Mutations in a nanobody against a DUF3168 domain-containing protein

The target was a DUF3168 domain-containing protein from a Magnetococcales bacterium, or possibly one domain of it. The modelled site spanned strands and nearby loops, mixing aromatic and aliphatic side chains with several charged ones.

Target sequence: MHNYLMLAPLILSRLRECLPQVEISSSWGVPAIKETPDQQPSIVVFLEDDQPVQQTAQGTVQKITQTWMVLVAVRDTEEGAGELISRVYRALAGWRPGLLFEPLHRVRSSYKPDVSPNGVSYFPLSFETSFIFNTSE

Starting nanobody (VHH): EVQLVESGGGVVQPGGSLRLSCAASGSIRIIINSAWYRQAPGKQRELVALISRAGITDSADSVKGRFTISRVNAKDTVYLQMNSLRPEDTALYYCYMYIWSRSGVGDYWGQGTLVTVSS

Backbone model:
């Protein structure tokens, strides 16, 4: 694995393919998506947690579990927001980004949905996957 | 309202060290990433170091090995440890944060803290 954060472009590409009319950005790059008064549906993807699990005695082979936040921002009715959330869930749950990765699955987010003063609803959707990292590669 | 307050700037001799701090206050949900930028007189603002929510970092080549960015999520605070300071590090240092707050997702900038490296 040459890019420890290669899931970012993979998740972005998947979401853009499945949700073509939604603005989708990674927080790692600039410019970053920010709320506007005439907010259109948008998604920010970022690495929420990075956890080493299971390792060899020498520590050169390590299983890594990553939690990726998919933060959905929408000014819409409850039905429209719910449909968008369902599309994100269907796009990512059970999806294998590549041979190196386990399929993504939804996990509990540490954050609750919220509504901004401008009426934009934010839905934090967290997805987990794992991969093996080998320092000799 | 989210506010960023920088501290730790000052005057130091070449080879010295400084530690900058930036604390965020307000109705913060998540600090998605944080960074330090700097602007020297007559130059454009440049990225110095970046740290993600998960603690993964990147730095400008000019400061690698000398500057270390870190964050303490429980305190909503980001730090820049600056070692082996050189005169070319003289600049106004700005804290940047990308935050999901009660006001939604947005960019926030501190007012800047001045670092002067001179003999």

All structures and outcomes here were computed by a model, and none was checked by experiment. Residues are numbered sequentially along each chain, without an antibody numbering scheme. Each variant was made from, and compared with, the baseline, meaning the best design up to that point.

1. G104→S, in CDR3, made the nanobody far less likely to bind, by the model. The glycine had only grazed target E35, S116 and Y122, yet with serine the nanobody could not be placed reliably. Glycine needs little room and allows unusual backbone angles, and the loop may have depended on either property.

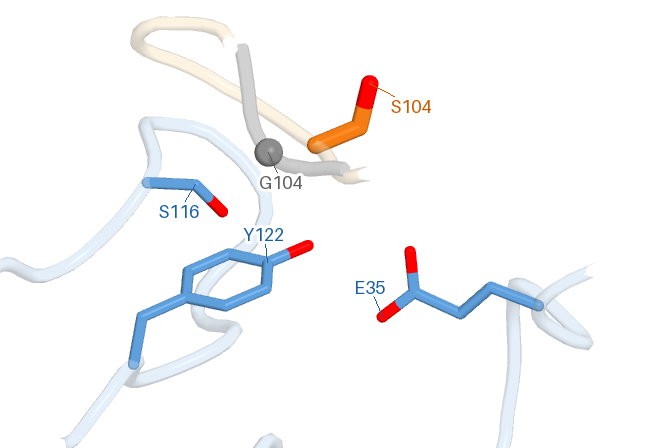
G104→S is shown beside target E35, S116 and Y122, with the old side chain in gray, the new one in orange and target residues in blue. Only one of the repeated predictions is pictured each time, with dashes for its possible hydrogen bonds; some don't hold up in repeat predictions, and the text doesn't count them.

2. With S103→F, one position earlier in CDR3, the nanobody was predicted to bind more weakly. Serine had made glancing contact with target E35, S116 and P117, whereas phenylalanine rested against P117. Aromatic rings often pair well with proline, so this new contact did not explain the decline.

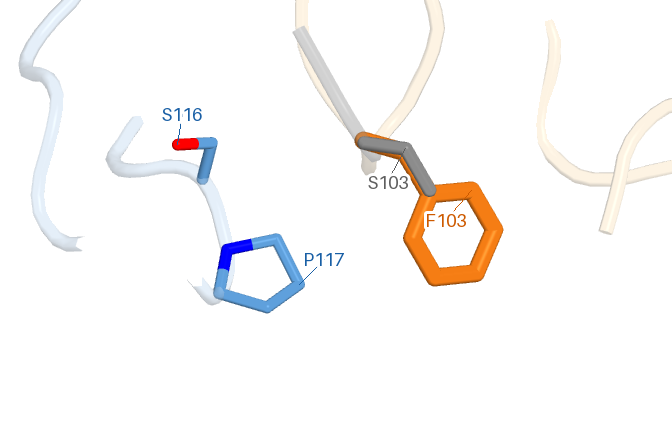
S103→F is shown with target S116 and P117.

3. Y96→L, also in CDR3, gave much weaker predicted binding. Tyrosine had only brushed target A32, and leucine made no consistent contact, but the rest of the loop changed its grip. Binder Y98 lost its contact and hydrogen bond with target I33 and met target V30, while binder V105 switched its backbone hydrogen bond from target E35 to I33. The ring at 96 may therefore have helped hold CDR3 in register.

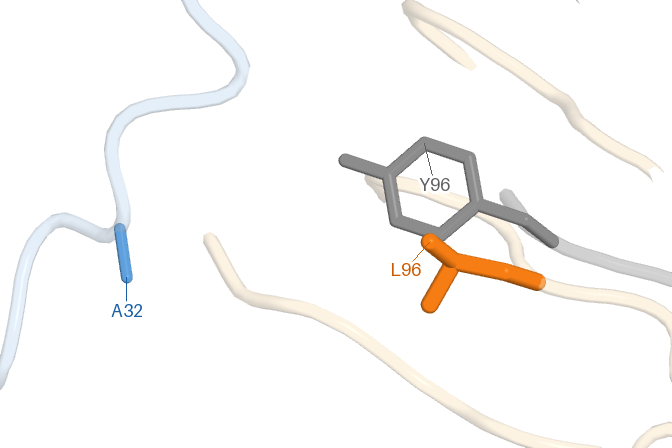
Y96→L is shown near target A32.

4. The CDR2 mutation S52→W lowered the modelled likelihood of binding. Serine had sat against target W28. Tryptophan kept that contact and also reached target L5, but binder Y98 no longer leaned on target I33. The bulky indole may have shifted the nanobody enough to cost more than it gained.

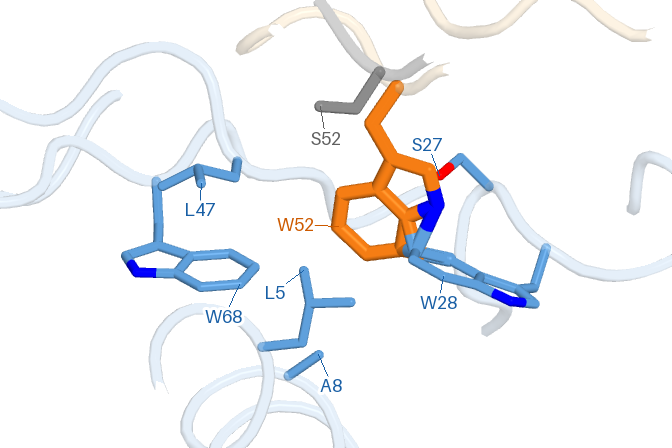
S52→W is shown among target L5, A8, S27, W28, L47 and W68.

5. I32→S, in CDR1, was predicted to weaken binding greatly. Isoleucine had lain against target F46, and the serine variant yielded no dependable model of the complex. A short, polar side chain was probably a poor cover for that hydrophobic ring.

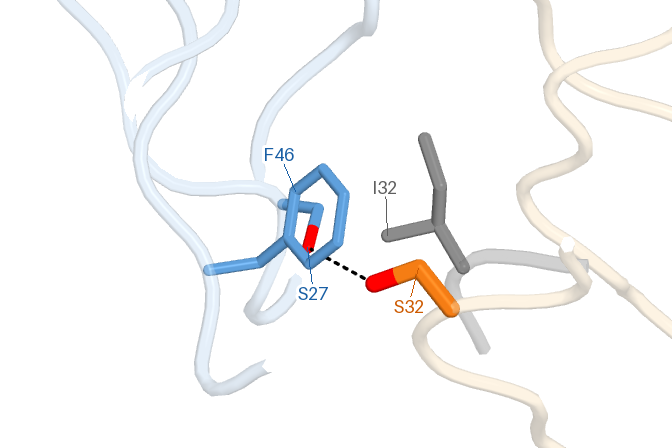
I32→S is shown with target S27 and F46.

6. G104→P left the nanobody far less likely to bind, according to the model. Glycine's faint contacts with target E35, S116 and Y122 gave way to an uncertain arrangement of the two proteins. Proline and serine differ greatly in chemistry, so their shared outcome suggested that this CDR3 position needed glycine's small size or backbone freedom.

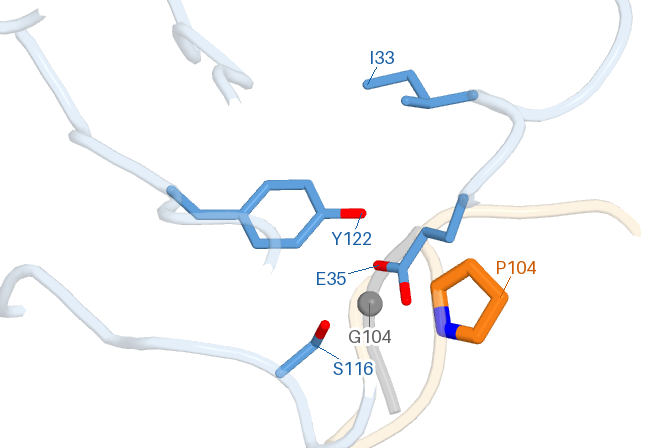
G104→P is shown with target I33, E35, S116 and Y122.

7. N33→V, in CDR1, left predicted binding about the same, and the baseline was kept. Asparagine had formed a hydrogen bond to the backbone of target S27, which valine replaced with simple close contact. Binder I56 also gained contact with target W28, and binder V105 with target K34. The hydrogen bond appeared to be replaceable.

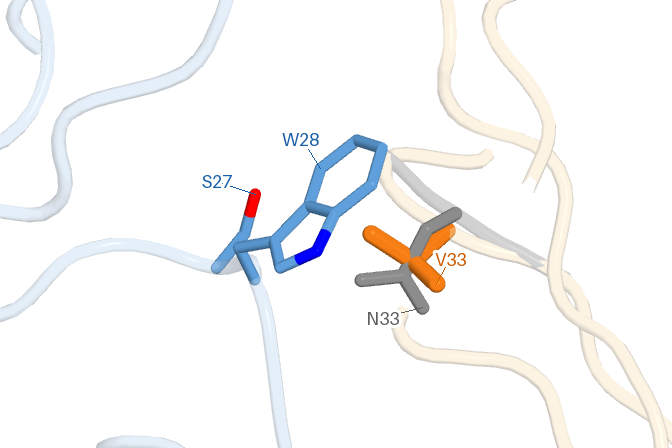
N33→V is shown beside target S27 and W28.

8. The I32→F variant was predicted to bind far more weakly. Where isoleucine had met target F46, phenylalanine might have offered a pairing of rings, but the model found no trustworthy placement. Together with the serine result, this suggested that the position needed a suitable size and shape as well as hydrophobicity.

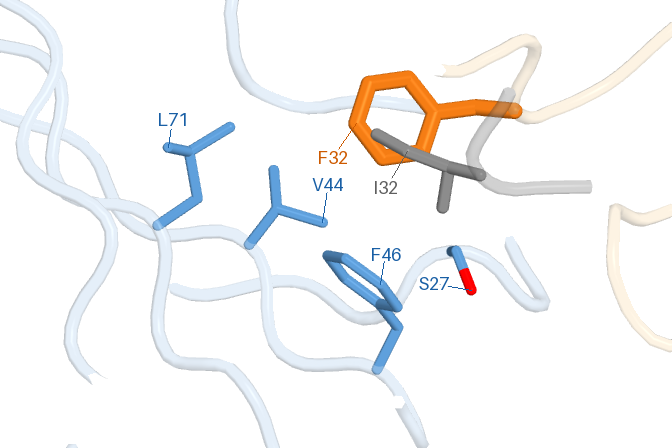
I32→F is shown among target S27, V44, F46 and L71.

9. I30→F, also in CDR1, sharply reduced the modelled chance of binding. Isoleucine had bridged target F46 and Y111, while phenylalanine kept only F46. Hydrogen bonds from binder R53, Y98 and V105 to target Y111, I33 and E35, respectively, disappeared. New contacts from binder R29, N33 and R102 did not compensate, and the larger ring probably disturbed the fit across the interface.

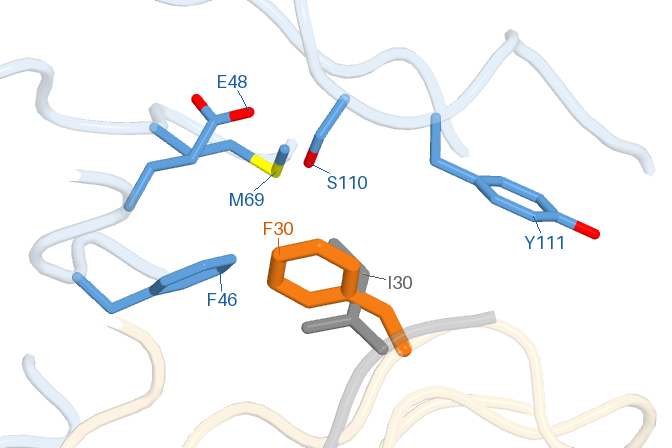
I30→F is shown with target F46, E48, M69, S110 and Y111.

10. R53→A, in CDR2, was predicted to tighten binding, and this variant became the baseline. Arginine had lain along target E48 and formed a hydrogen bond with target Y111. Alanine gave up both and touched target F46. A methyl group may have suited this hydrophobic patch better than a long, charged side chain, which is costly to immobilize and strip of water.

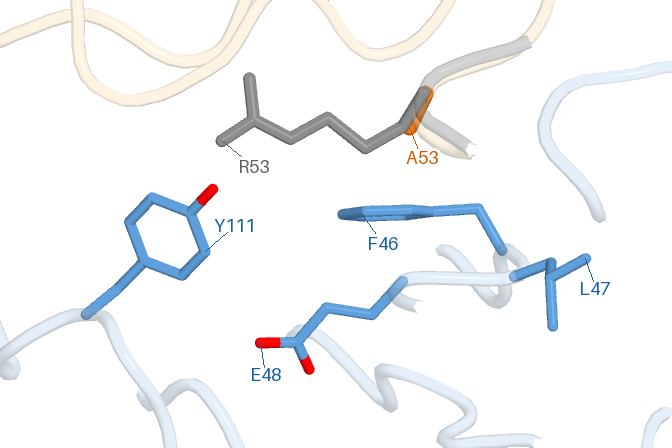
R53→A is shown with target F46, L47, E48 and Y111.

11. Adding Y98→F to the new baseline made binding far less likely, by the model. This CDR3 tyrosine had rested on target A32 and I33 and formed a hydrogen bond to the I33 backbone. Phenylalanine, which lacks only the hydroxyl, contacted target V44 instead. The backbone bond from binder V105 to target E35 was lost too, as was a salt bridge from binder D107 to target K34. The hydroxyl thus seemed to anchor CDR3 along this target loop.

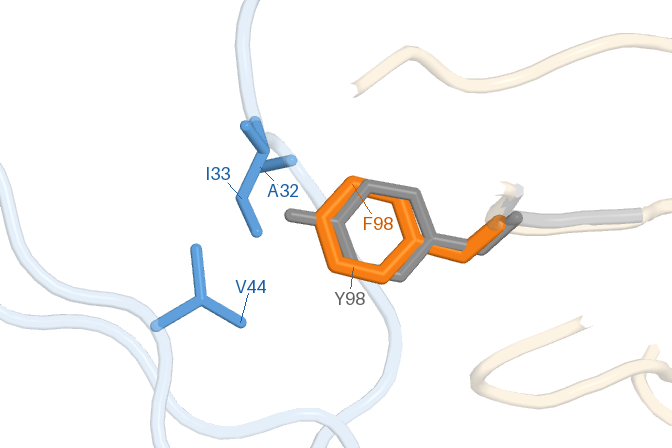
Y98→F is shown with target A32, I33 and V44.

12. N33→L made little difference to predicted binding and was not carried forward. Leucine gave up asparagine's hydrogen bond to the backbone of target S27 and only skimmed that residue. As with valine, the result implied that this bond contributed little.

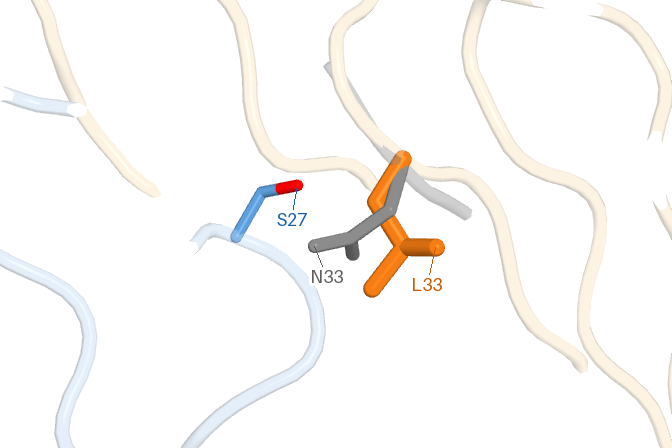
N33→L is shown next to target S27.

13. With S52→G, the nanobody was more likely to bind, by the model, and the mutation joined R53→A in the baseline. Serine had pressed against target W28, whereas glycine scarcely reached it, so no added contact accounted for the gain. Since tryptophan here had been unfavorable, extra room or flexibility may have helped CDR2 settle beside the target's ring.

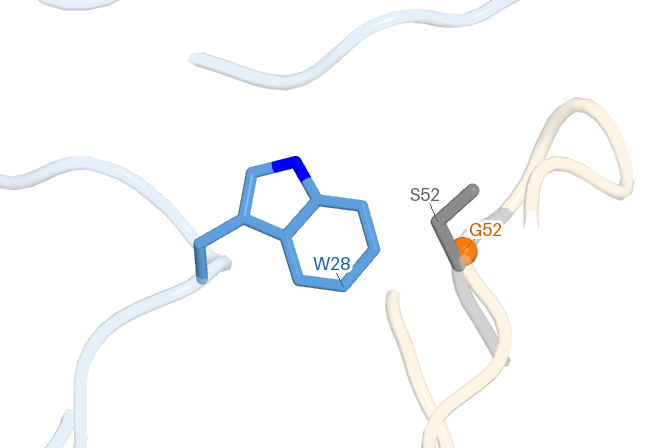
S52→G is shown beside target W28.

14. I32→V weakened predicted binding. Valine met target F46 just as isoleucine had, so the contacts alone did not explain the loss. Being one carbon smaller, it may have filled the space less completely, consistent with the narrow preference suggested by serine and phenylalanine.

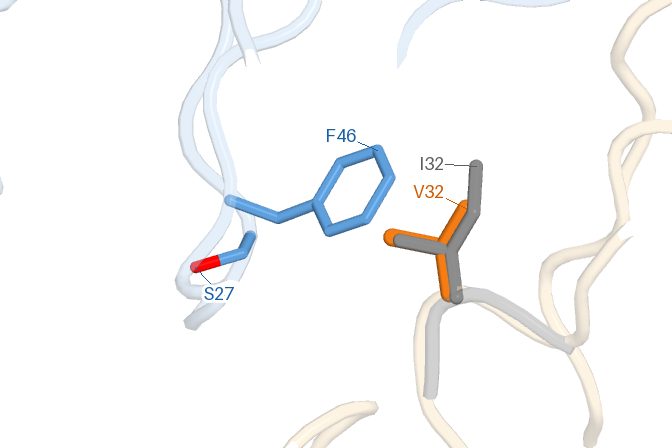
I32→V is shown with target S27 and F46.

15. The Y98→V variant was expected to bind more weakly. In this baseline, tyrosine had touched target S27, A32, I33 and V44 and bonded to the I33 backbone, while valine reached only target V30. Binder N33 gained contact with target S27, but the links from binder V105 and D107 to target E35 and K34 again vanished. Both replacements pointed to a role for the hydroxyl, although the contacts left unclear why valine cost less than phenylalanine had on the earlier baseline.

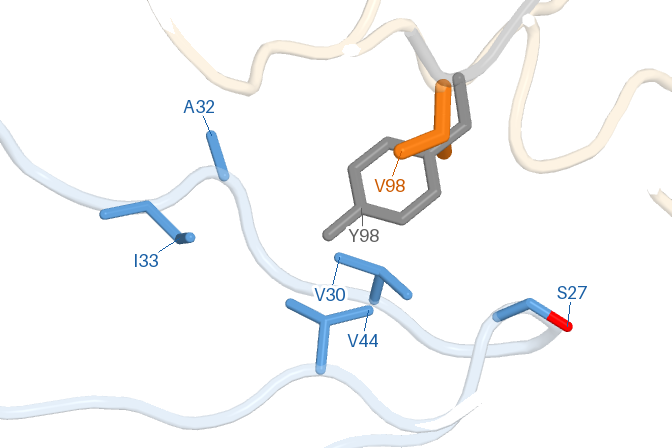
Y98→V is shown among target S27, V30, A32, I33 and V44.

The best design overall carried S52→G/R53→A, two neighboring CDR2 mutations, and was predicted to bind more tightly than the starting nanobody, with a confidently modelled interface.

Final nanobody: EVQLVESGGGVVQPGGSLRLSCAASGSIRIIINSAWYRQAPGKQRELVALIGAAGITDSADSVKGRFTISRVNAKDTVYLQMNSLRPEDTALYYCYMYIWSRSGVGDYWGQGTLVTVSS

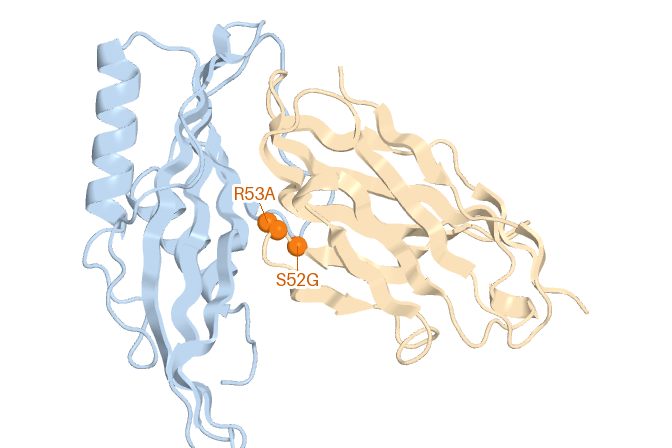
The whole final complex is shown with the target in pale blue, the binder in pale orange and the side chains that differ from the start as orange spheres.

Against this target, the predictions favored a closely fitted hydrophobic cover for target F46, made of binder I30, I32 and A53. They also favored small residues in CDR2, with glycine at 52 beside target W28 and alanine next to it. In CDR3 they preferred tyrosine at 98, bonded to the backbone of target I33, along with binder Y96 and G104, which seemed to support the loop's shape. Binder position 33 was tolerant, accepting valine or leucine.

Other parts of the final interface were never mutated, so their preferences remained untested. Binder W100 nestled among target L71, Y111, Y122 and P124, binder I56 met target Y4, L5 and L47, and binder V105 paired its backbone with that of target E35. Binder R29 and D107 formed salt bridges with target D114 and K34, respectively.

In the binder, the predictions disfavored aromatic bulk at 30, 32, 52 and 103, smaller side chains at 32, and the replacements tried for Y96, Y98 and G104. Every variant seen to lose the backbone bond to target E35 fared worse, so they also favored keeping CDR3 aligned with that target loop.